# Designing a minibinder against a DUF2513 domain-containing protein

This site poses a mixed chemical problem. Its helices, strands and loops present nonpolar side chains close to backbone polar groups and several lysines, so a binder has to cover greasy surface without stranding groups that need water or a hydrogen bond. The target is a DUF2513 domain-containing protein from Parasutterella excrementihominis, and the binder has 70 residues. All structures and binding effects here are computed, not measured, and may be mistaken.

Target sequence: MSESKMKRDWMLIKQLLQKFEDETIKEYLSGLMAEKVERRLDESEEQWQERKKESDHFKAMVLAQLLLMEDSGMIAGCEINILNRTAFTLPGLFPRLTMKGQDTLDALRNQGIWAKVKDTAKERALPITLELIFEVLKAAVRVNG

Starting binder: SEEERYIQRLVKQAQYLIEVSLNPKDIDMLKDKLNDLAAALFAEDYEKAMEVAFELEPLINRVMQKVKQQ

Co-folded model of the target and the binder:
Amino acid sequence: MSESKMKRDWMLIKQLLQKFEDETIKEYLSGLMAEKVERRLDESEEQWQERKKESDHFKAMVLAQLLLMEDSGMIAGCEINILNRTAFTLPGLFPRLTMKGQDTLDALRNQGIWAKVKDTAKERALPITLELIFEVLKAAVRVNG
Amino acid sequence: SEEERYIQRLVKQAQYLIEVSLNPKDIDMLKDKLNDLAAALFAEDYEKAMEVAFELEPLINRVMQKVKQQ
Repeated sequence: MSESKMKRDWMLIKQLLQKFEDETIKEYLSGLMAEKVERRLDESEEQWQERKKESDHFKAMVLAQLLLMEDSGMIAGCEINILNRTAFTLPGLFPRLTMKGQDTLDALRNQGIWAKVKDTAKERALPITLELIFEVLKAAVRVNG
Repeated sequence: SEEERYIQRLVKQAQYLIEVSLNPKDIDMLKDKLNDLAAALFAEDYEKAMEVAFELEPLINRVMQKVKQQ
């Protein structure tokens, strides 16, 4: 059931791209890796274990998005060093967005472009892909000039 | 470095034990230590990374013994 976690999550990708742009990605990921899920006072063992599974799932989703961003050429100046599905590091002197990464972030944060991307995917009954995002972005640039 | 090779060895051993252990608490403890290690390495806190590694090694040894018995 949980093995379908390598799906693209455009909201999470947007958040991660912003942290590369802001140069806060290493601080964010370091904090994520250090995060502890402490048992609450009135929490059962089963409830606590479920929150731990949810935390592990989120860490795995972040790693998955970073790998997709790397494969797509959105980021540079770093590597993804995997210790486990939920434990990884980001060695490199200067983690940064490539031009492609910046263009993707700009498209994701532009309400008009993002709305058109969503509408077009719905019209075609297809998932939102990077190719669709850049198709819409290129069309918008040609019209505006 | 000798420290990097030591840490890499422990990581590989922990990865193996996470895959083969039938004890959920042992798996959880190994995962938690790998996350602590990642956090220290992210922070470039190599003293802390070695401290975590020294805690991880006896845990690995204990889990390995349990795996041999299952």

Each round edits the current lead, initially the starting binder, and is compared with it.

## Round 1: N35I

N35I is predicted to diminish binding sharply. N35, in the binder's helix 2, hydrogen-bonds to the backbone of target T86, whereas the isoleucine variant has no reliable docked structure. Isoleucine's side chain cannot make that bond, and its branching may also fit poorly.

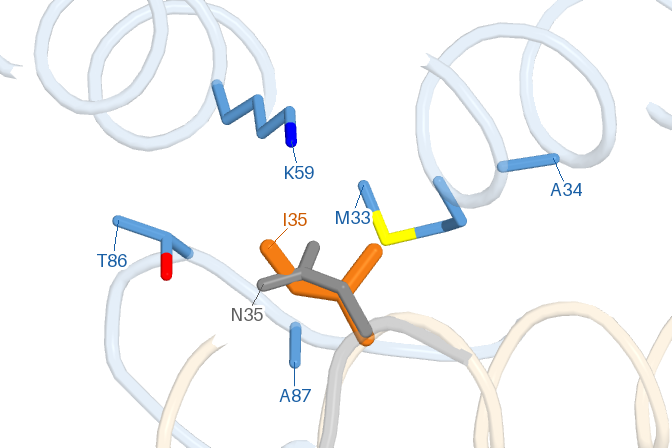
N35I is overlaid on the earlier pose near target M33, K59, T86 and A87, with the old side chain gray, the new one orange and target residues blue. These views use one predicted model apiece and draw its polar contacts as dashes; only those that persist from model to model count as bonds in the text.

## Round 2: E19A

E19A is predicted to boost binding, and this variant becomes the current lead. Neither side chain at this helix 1 position makes lasting contact with the target. Elsewhere, binder D32 switches its salt bridge from target K36 to K52. The contacts do not explain the gain, though alanine's preference for helices might contribute.

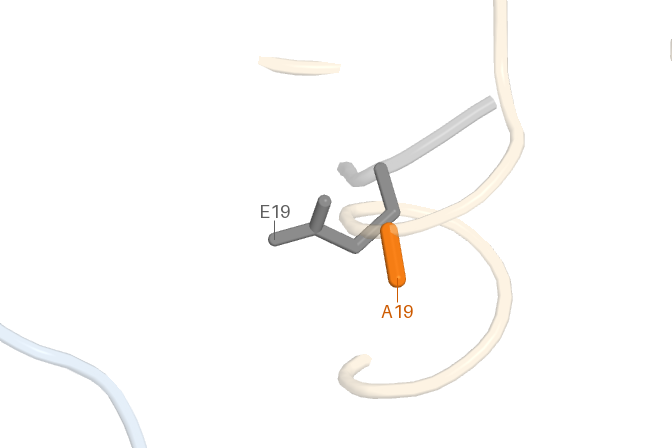
E19A is shown with no target residue close enough to draw.

## Round 3: L34A

A steep drop in predicted binding follows L34A. The helix 2 leucine rests against target N84, while alanine only grazes L83, N84 and A87. Binder N35 also loses its hydrogen bond to target T86, and binder A38 leaves target A87. Helix 1 gains contacts, but these apparently cannot replace the leucine's bulk.

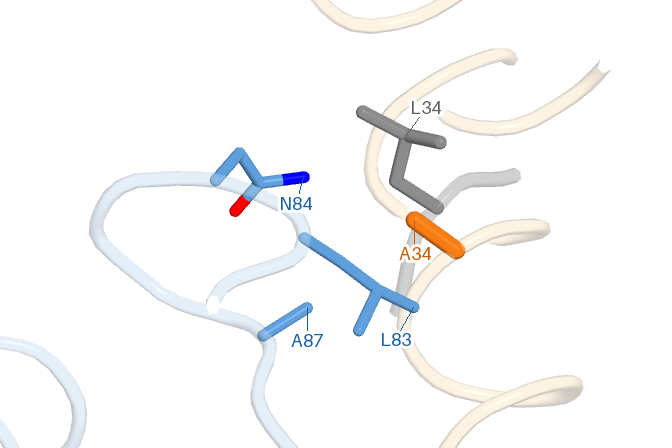
L34A is shown beside target L83, N84 and A87.

## Round 4: L34H

L34H is also predicted to diminish binding greatly. Where leucine lies against target N84, histidine yields no dependable complex. Together with alanine, this suggests that the position needs both volume and nonpolar character, which a flat, polar ring supplies poorly.

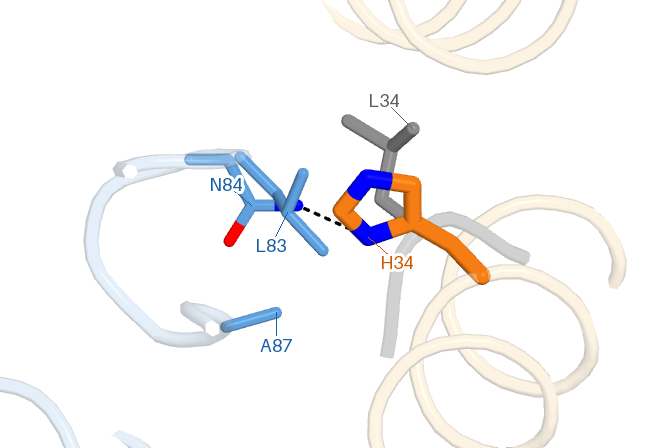
L34H is shown beside target L83, N84 and A87.

## Round 5: D28E

With D28E, predicted binding is essentially unchanged, and the lead keeps D28. In the current lead this helix 2 aspartate just brushes target Q49, while the longer glutamate forms a salt bridge with target K52. An exposed ion pair may add little because water already solvates both charges well.

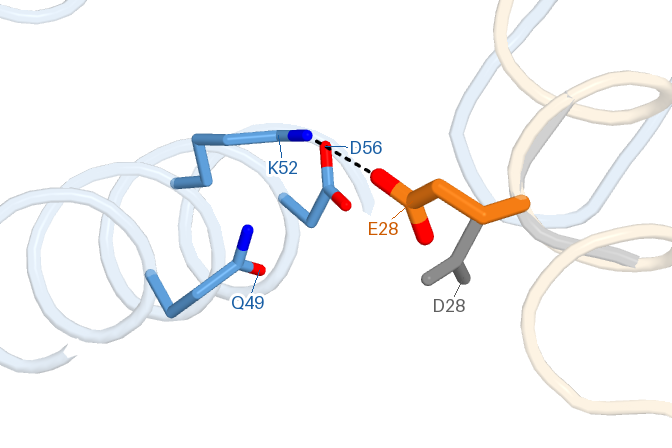
D28E is shown near target Q49, K52 and D56.

## Round 6: F42Y

F42Y is predicted to diminish binding severely. Binder F42, late in helix 2, nestles among target L29, S30, M33, F88, T89 and L90, but the tyrosine variant cannot be docked with certainty. The added hydroxyl probably lacks room or a polar partner in this largely hydrophobic pocket.

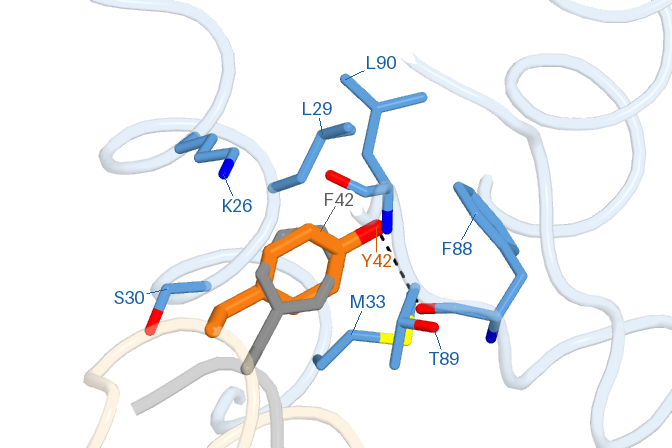
F42Y is shown among target K26, L29, S30, M33, F88, T89 and L90.

## Round 7: A39F

For A39F, the prediction is a large loss of binding. The helix 2 alanine sits against target M33 and A34, and phenylalanine leaves the binding geometry unresolved. The two helices likely approach too closely to admit a ring.

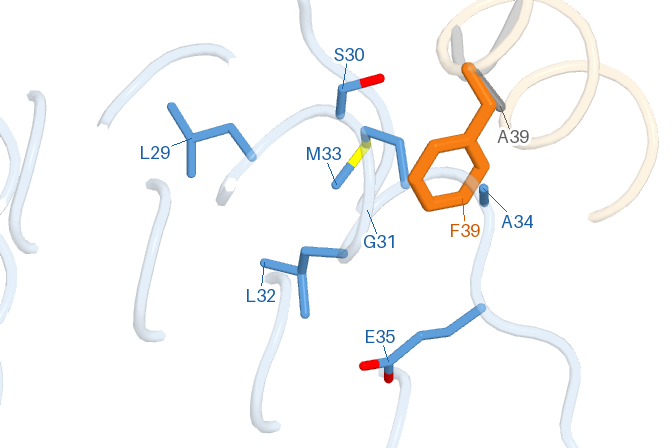
A39F is overlaid on the earlier pose near target S30, M33 and A34.

## Round 8: Q15E

Q15E is predicted to diminish binding markedly. Q15, in the binder's helix 1, hydrogen-bonds to the backbone of target L83, and the glutamate variant has no trustworthy pose. Glutamate keeps the shape but replaces the amide NH2 with a charged oxygen, plausibly removing a donor that the target strand needs.

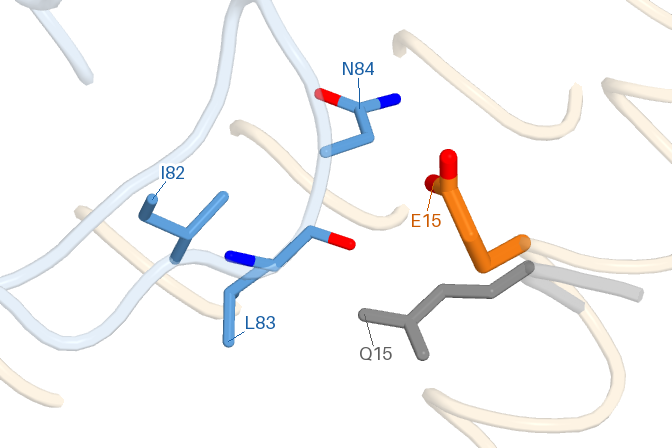
Q15E is shown beside target I82, L83 and N84.

## Round 9: A38V

Predicted binding falls heavily with A38V. The helix 2 alanine fits against target M33 and A87, while valine gives no credible bound arrangement. Even two extra methyl groups seem too much here, and valine also suits helices less well.

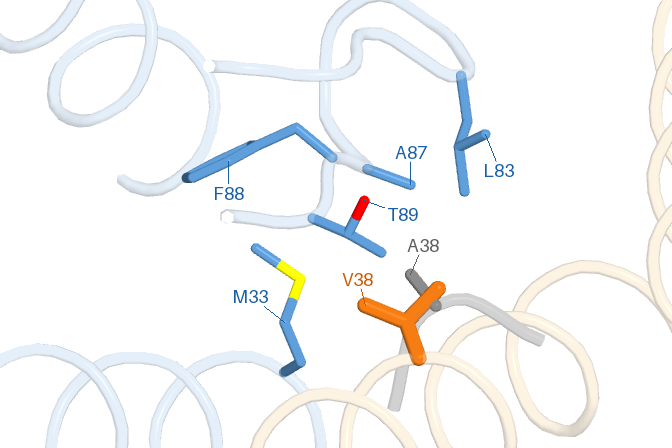
A38V is shown among target M33, L83, A87, F88 and T89.

## Round 10: K25R/K31E

Together, K25R/K31E are predicted to boost binding, and both enter the current lead. Both sit in helix 2, where position 25 makes no persistent target contact as either residue. K31 only skims target N84, whereas E31 lies against it and forms a hydrogen bond. Binder A38 also gains contact with target F88. Glutamate may suit the nearby target R85 better than lysine does, but neither edit is tested alone, so the credit cannot be assigned.

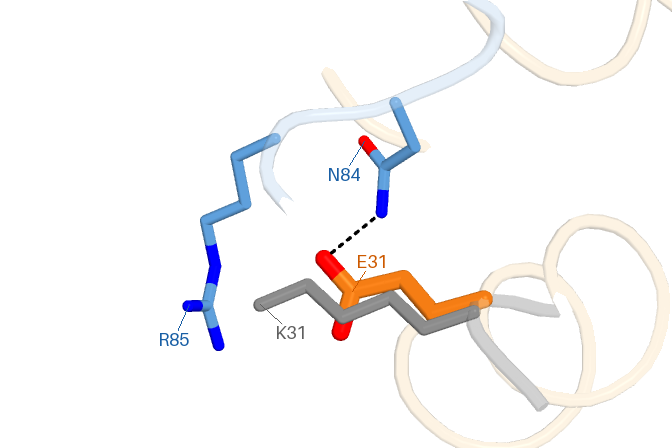
K31E is shown beside target N84 and R85.

## Round 11: E31L

E31L is predicted to diminish binding substantially. Leucine still touches target N84 but cannot keep glutamate's hydrogen bond. Binder L34 also loses contact with target N84, and binder A38 with target F88. This suggests that position 31 needs a hydrogen-bond acceptor as well as bulk.

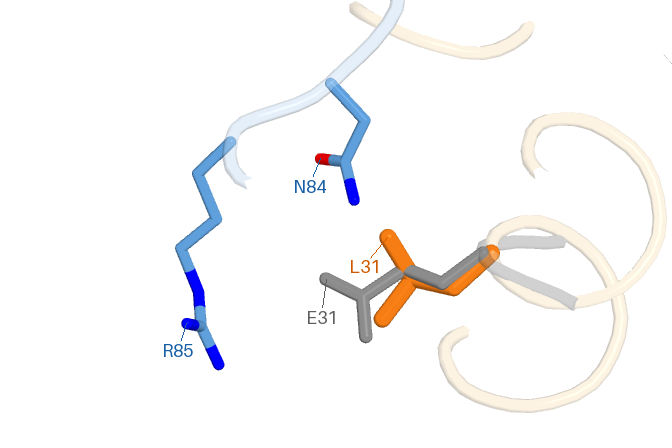
E31L is shown beside target N84 and R85.

## Round 12: N35Y

N35Y brings a large decline in predicted binding. Like asparagine, tyrosine hydrogen-bonds to target T86, and it adds a bond to target D56 and contacts with M33, K59 and A87. However, binder L37 leaves target L83, and binder A38 leaves target A87 and F88. The ring may wedge helix 2 out of its seat despite new salt bridges nearby. Taken with isoleucine, this points to a need for a compact polar residue.

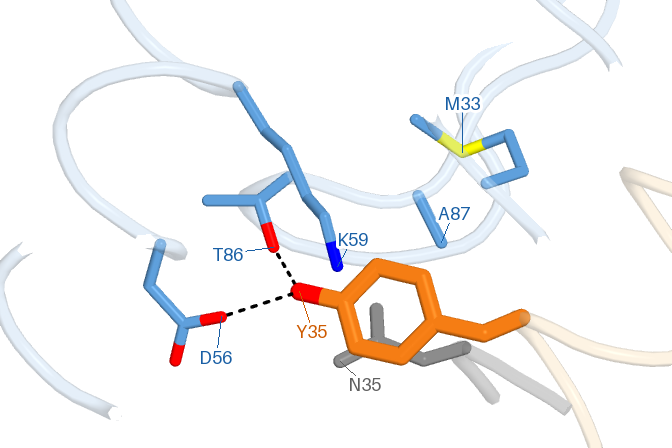
N35Y is shown among target M33, D56, K59, T86 and A87.

## Round 13: Q15D

Q15D is predicted to diminish binding by a wide margin. In the current lead, glutamine hydrogen-bonds to the backbone of target I82 and L83, while aspartate bonds to N84 instead. Binder E31 loses its own bond to target N84 and sits near the like-charged target D56, and binder N35 loses its bond to target T86. Both acids tried at position 15 lack an NH donor, a likely shared cause.

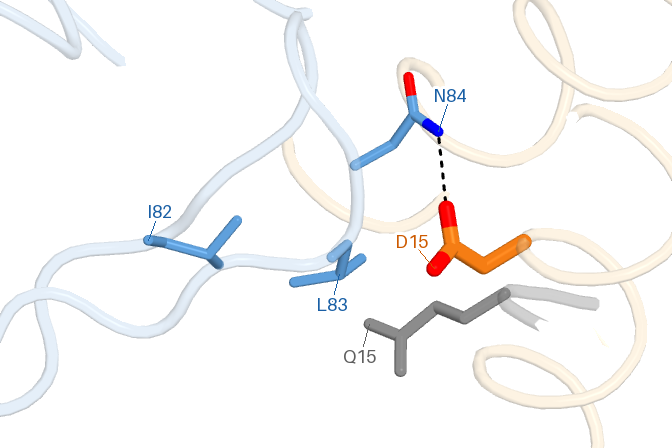
Q15D is shown beside target I82, L83 and N84.

## Round 14: A38E/F42H

The pair A38E/F42H is predicted to diminish binding drastically. In the current lead, A38 meets target A87 and F88 and F42 fills the pocket around target L29 and L90, but the variant has no convincing docked model. Both edits put polar groups against nonpolar surface, and either or both could be responsible.

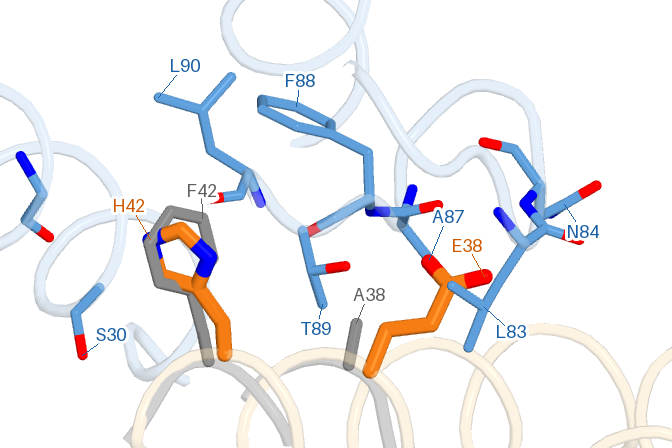
A38E/F42H is overlaid on the earlier pose near target S30, A87, F88, T89 and L90.

## Round 15: F42L

F42L is predicted to boost binding and is carried into the current lead. Leucine keeps phenylalanine's contacts with target L29, S30, T89 and L90 but gives up K26, M33 and F88. Meanwhile, the backbone of binder A39 gains a hydrogen bond to target S30, binder N35 bonds to the target T86 backbone, and binder D32 pairs with target K36. A smaller side chain that stays nonpolar may let helix 2 settle more closely.

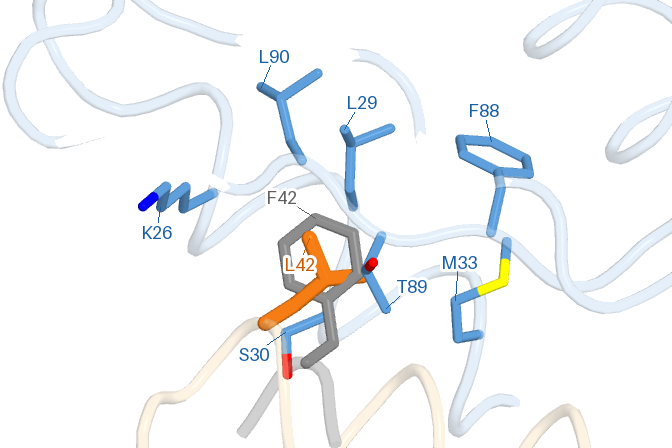
F42L is shown among target K26, L29, S30, M33, F88, T89 and L90.

## Round 16: L37I

L37I leaves predicted binding about level, so L37 stays. The helix 2 leucine leans on target L83, which isoleucine only just reaches. This contact appears to tolerate a change in branching.

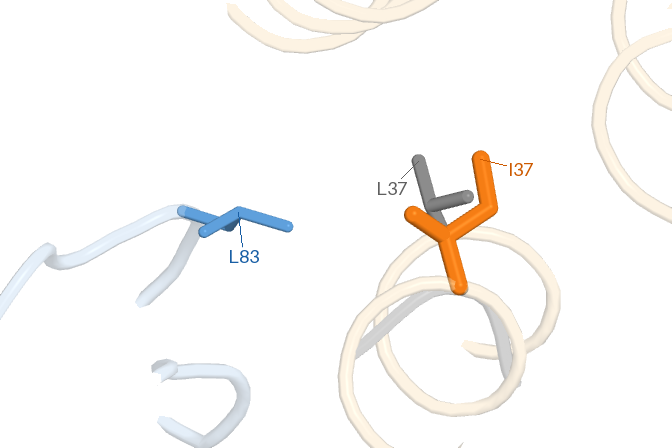
L37I is shown beside target L83.

## The final design

The best design overall comes from round 15 and carries E19A/K25R/K31E/F42L. It is predicted to bind far better than the starting binder, with a confidently modelled interface.

Final binder: SEEERYIQRLVKQAQYLIAVSLNPRDIDMLEDKLNDLAAALLAEDYEKAMEVAFELEPLINRVMQKVKQQ

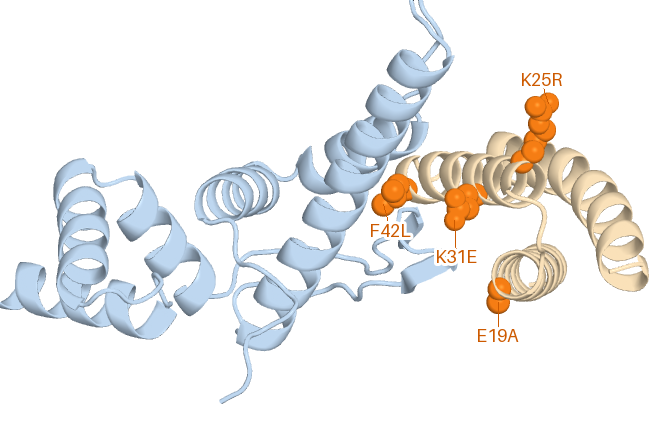
The final complex shows the target in pale blue and the binder in pale orange, with side chains that differ from the start as orange spheres.

## What this target wants

The predictions favor a close-fitting helix 2 with nonpolar side chains of the right size. On the binder, that means leucine at 34 against target N84, alanines at 38 and 39 against target M33, A34 and A87, and leucine at 42 in the pocket by target L29 and L90. Position 37 accepts leucine or isoleucine.

They also favor specific polar partners: binder Q15 for the target L83 backbone, binder N35 for target T86, and binder E31 for target N84 and R85. Binder D28, D32, D36 and E44 pair with target lysines in the final model, but only D28 is varied, with no clear effect.

The edits to avoid, according to the predictions, are acids at 15, leucine at 31, a small or polar residue at 34, isoleucine or tyrosine at 35, added bulk at 38 or 39, and polar rings at 42. Extra contacts at one position can come at the cost of the whole helix's fit.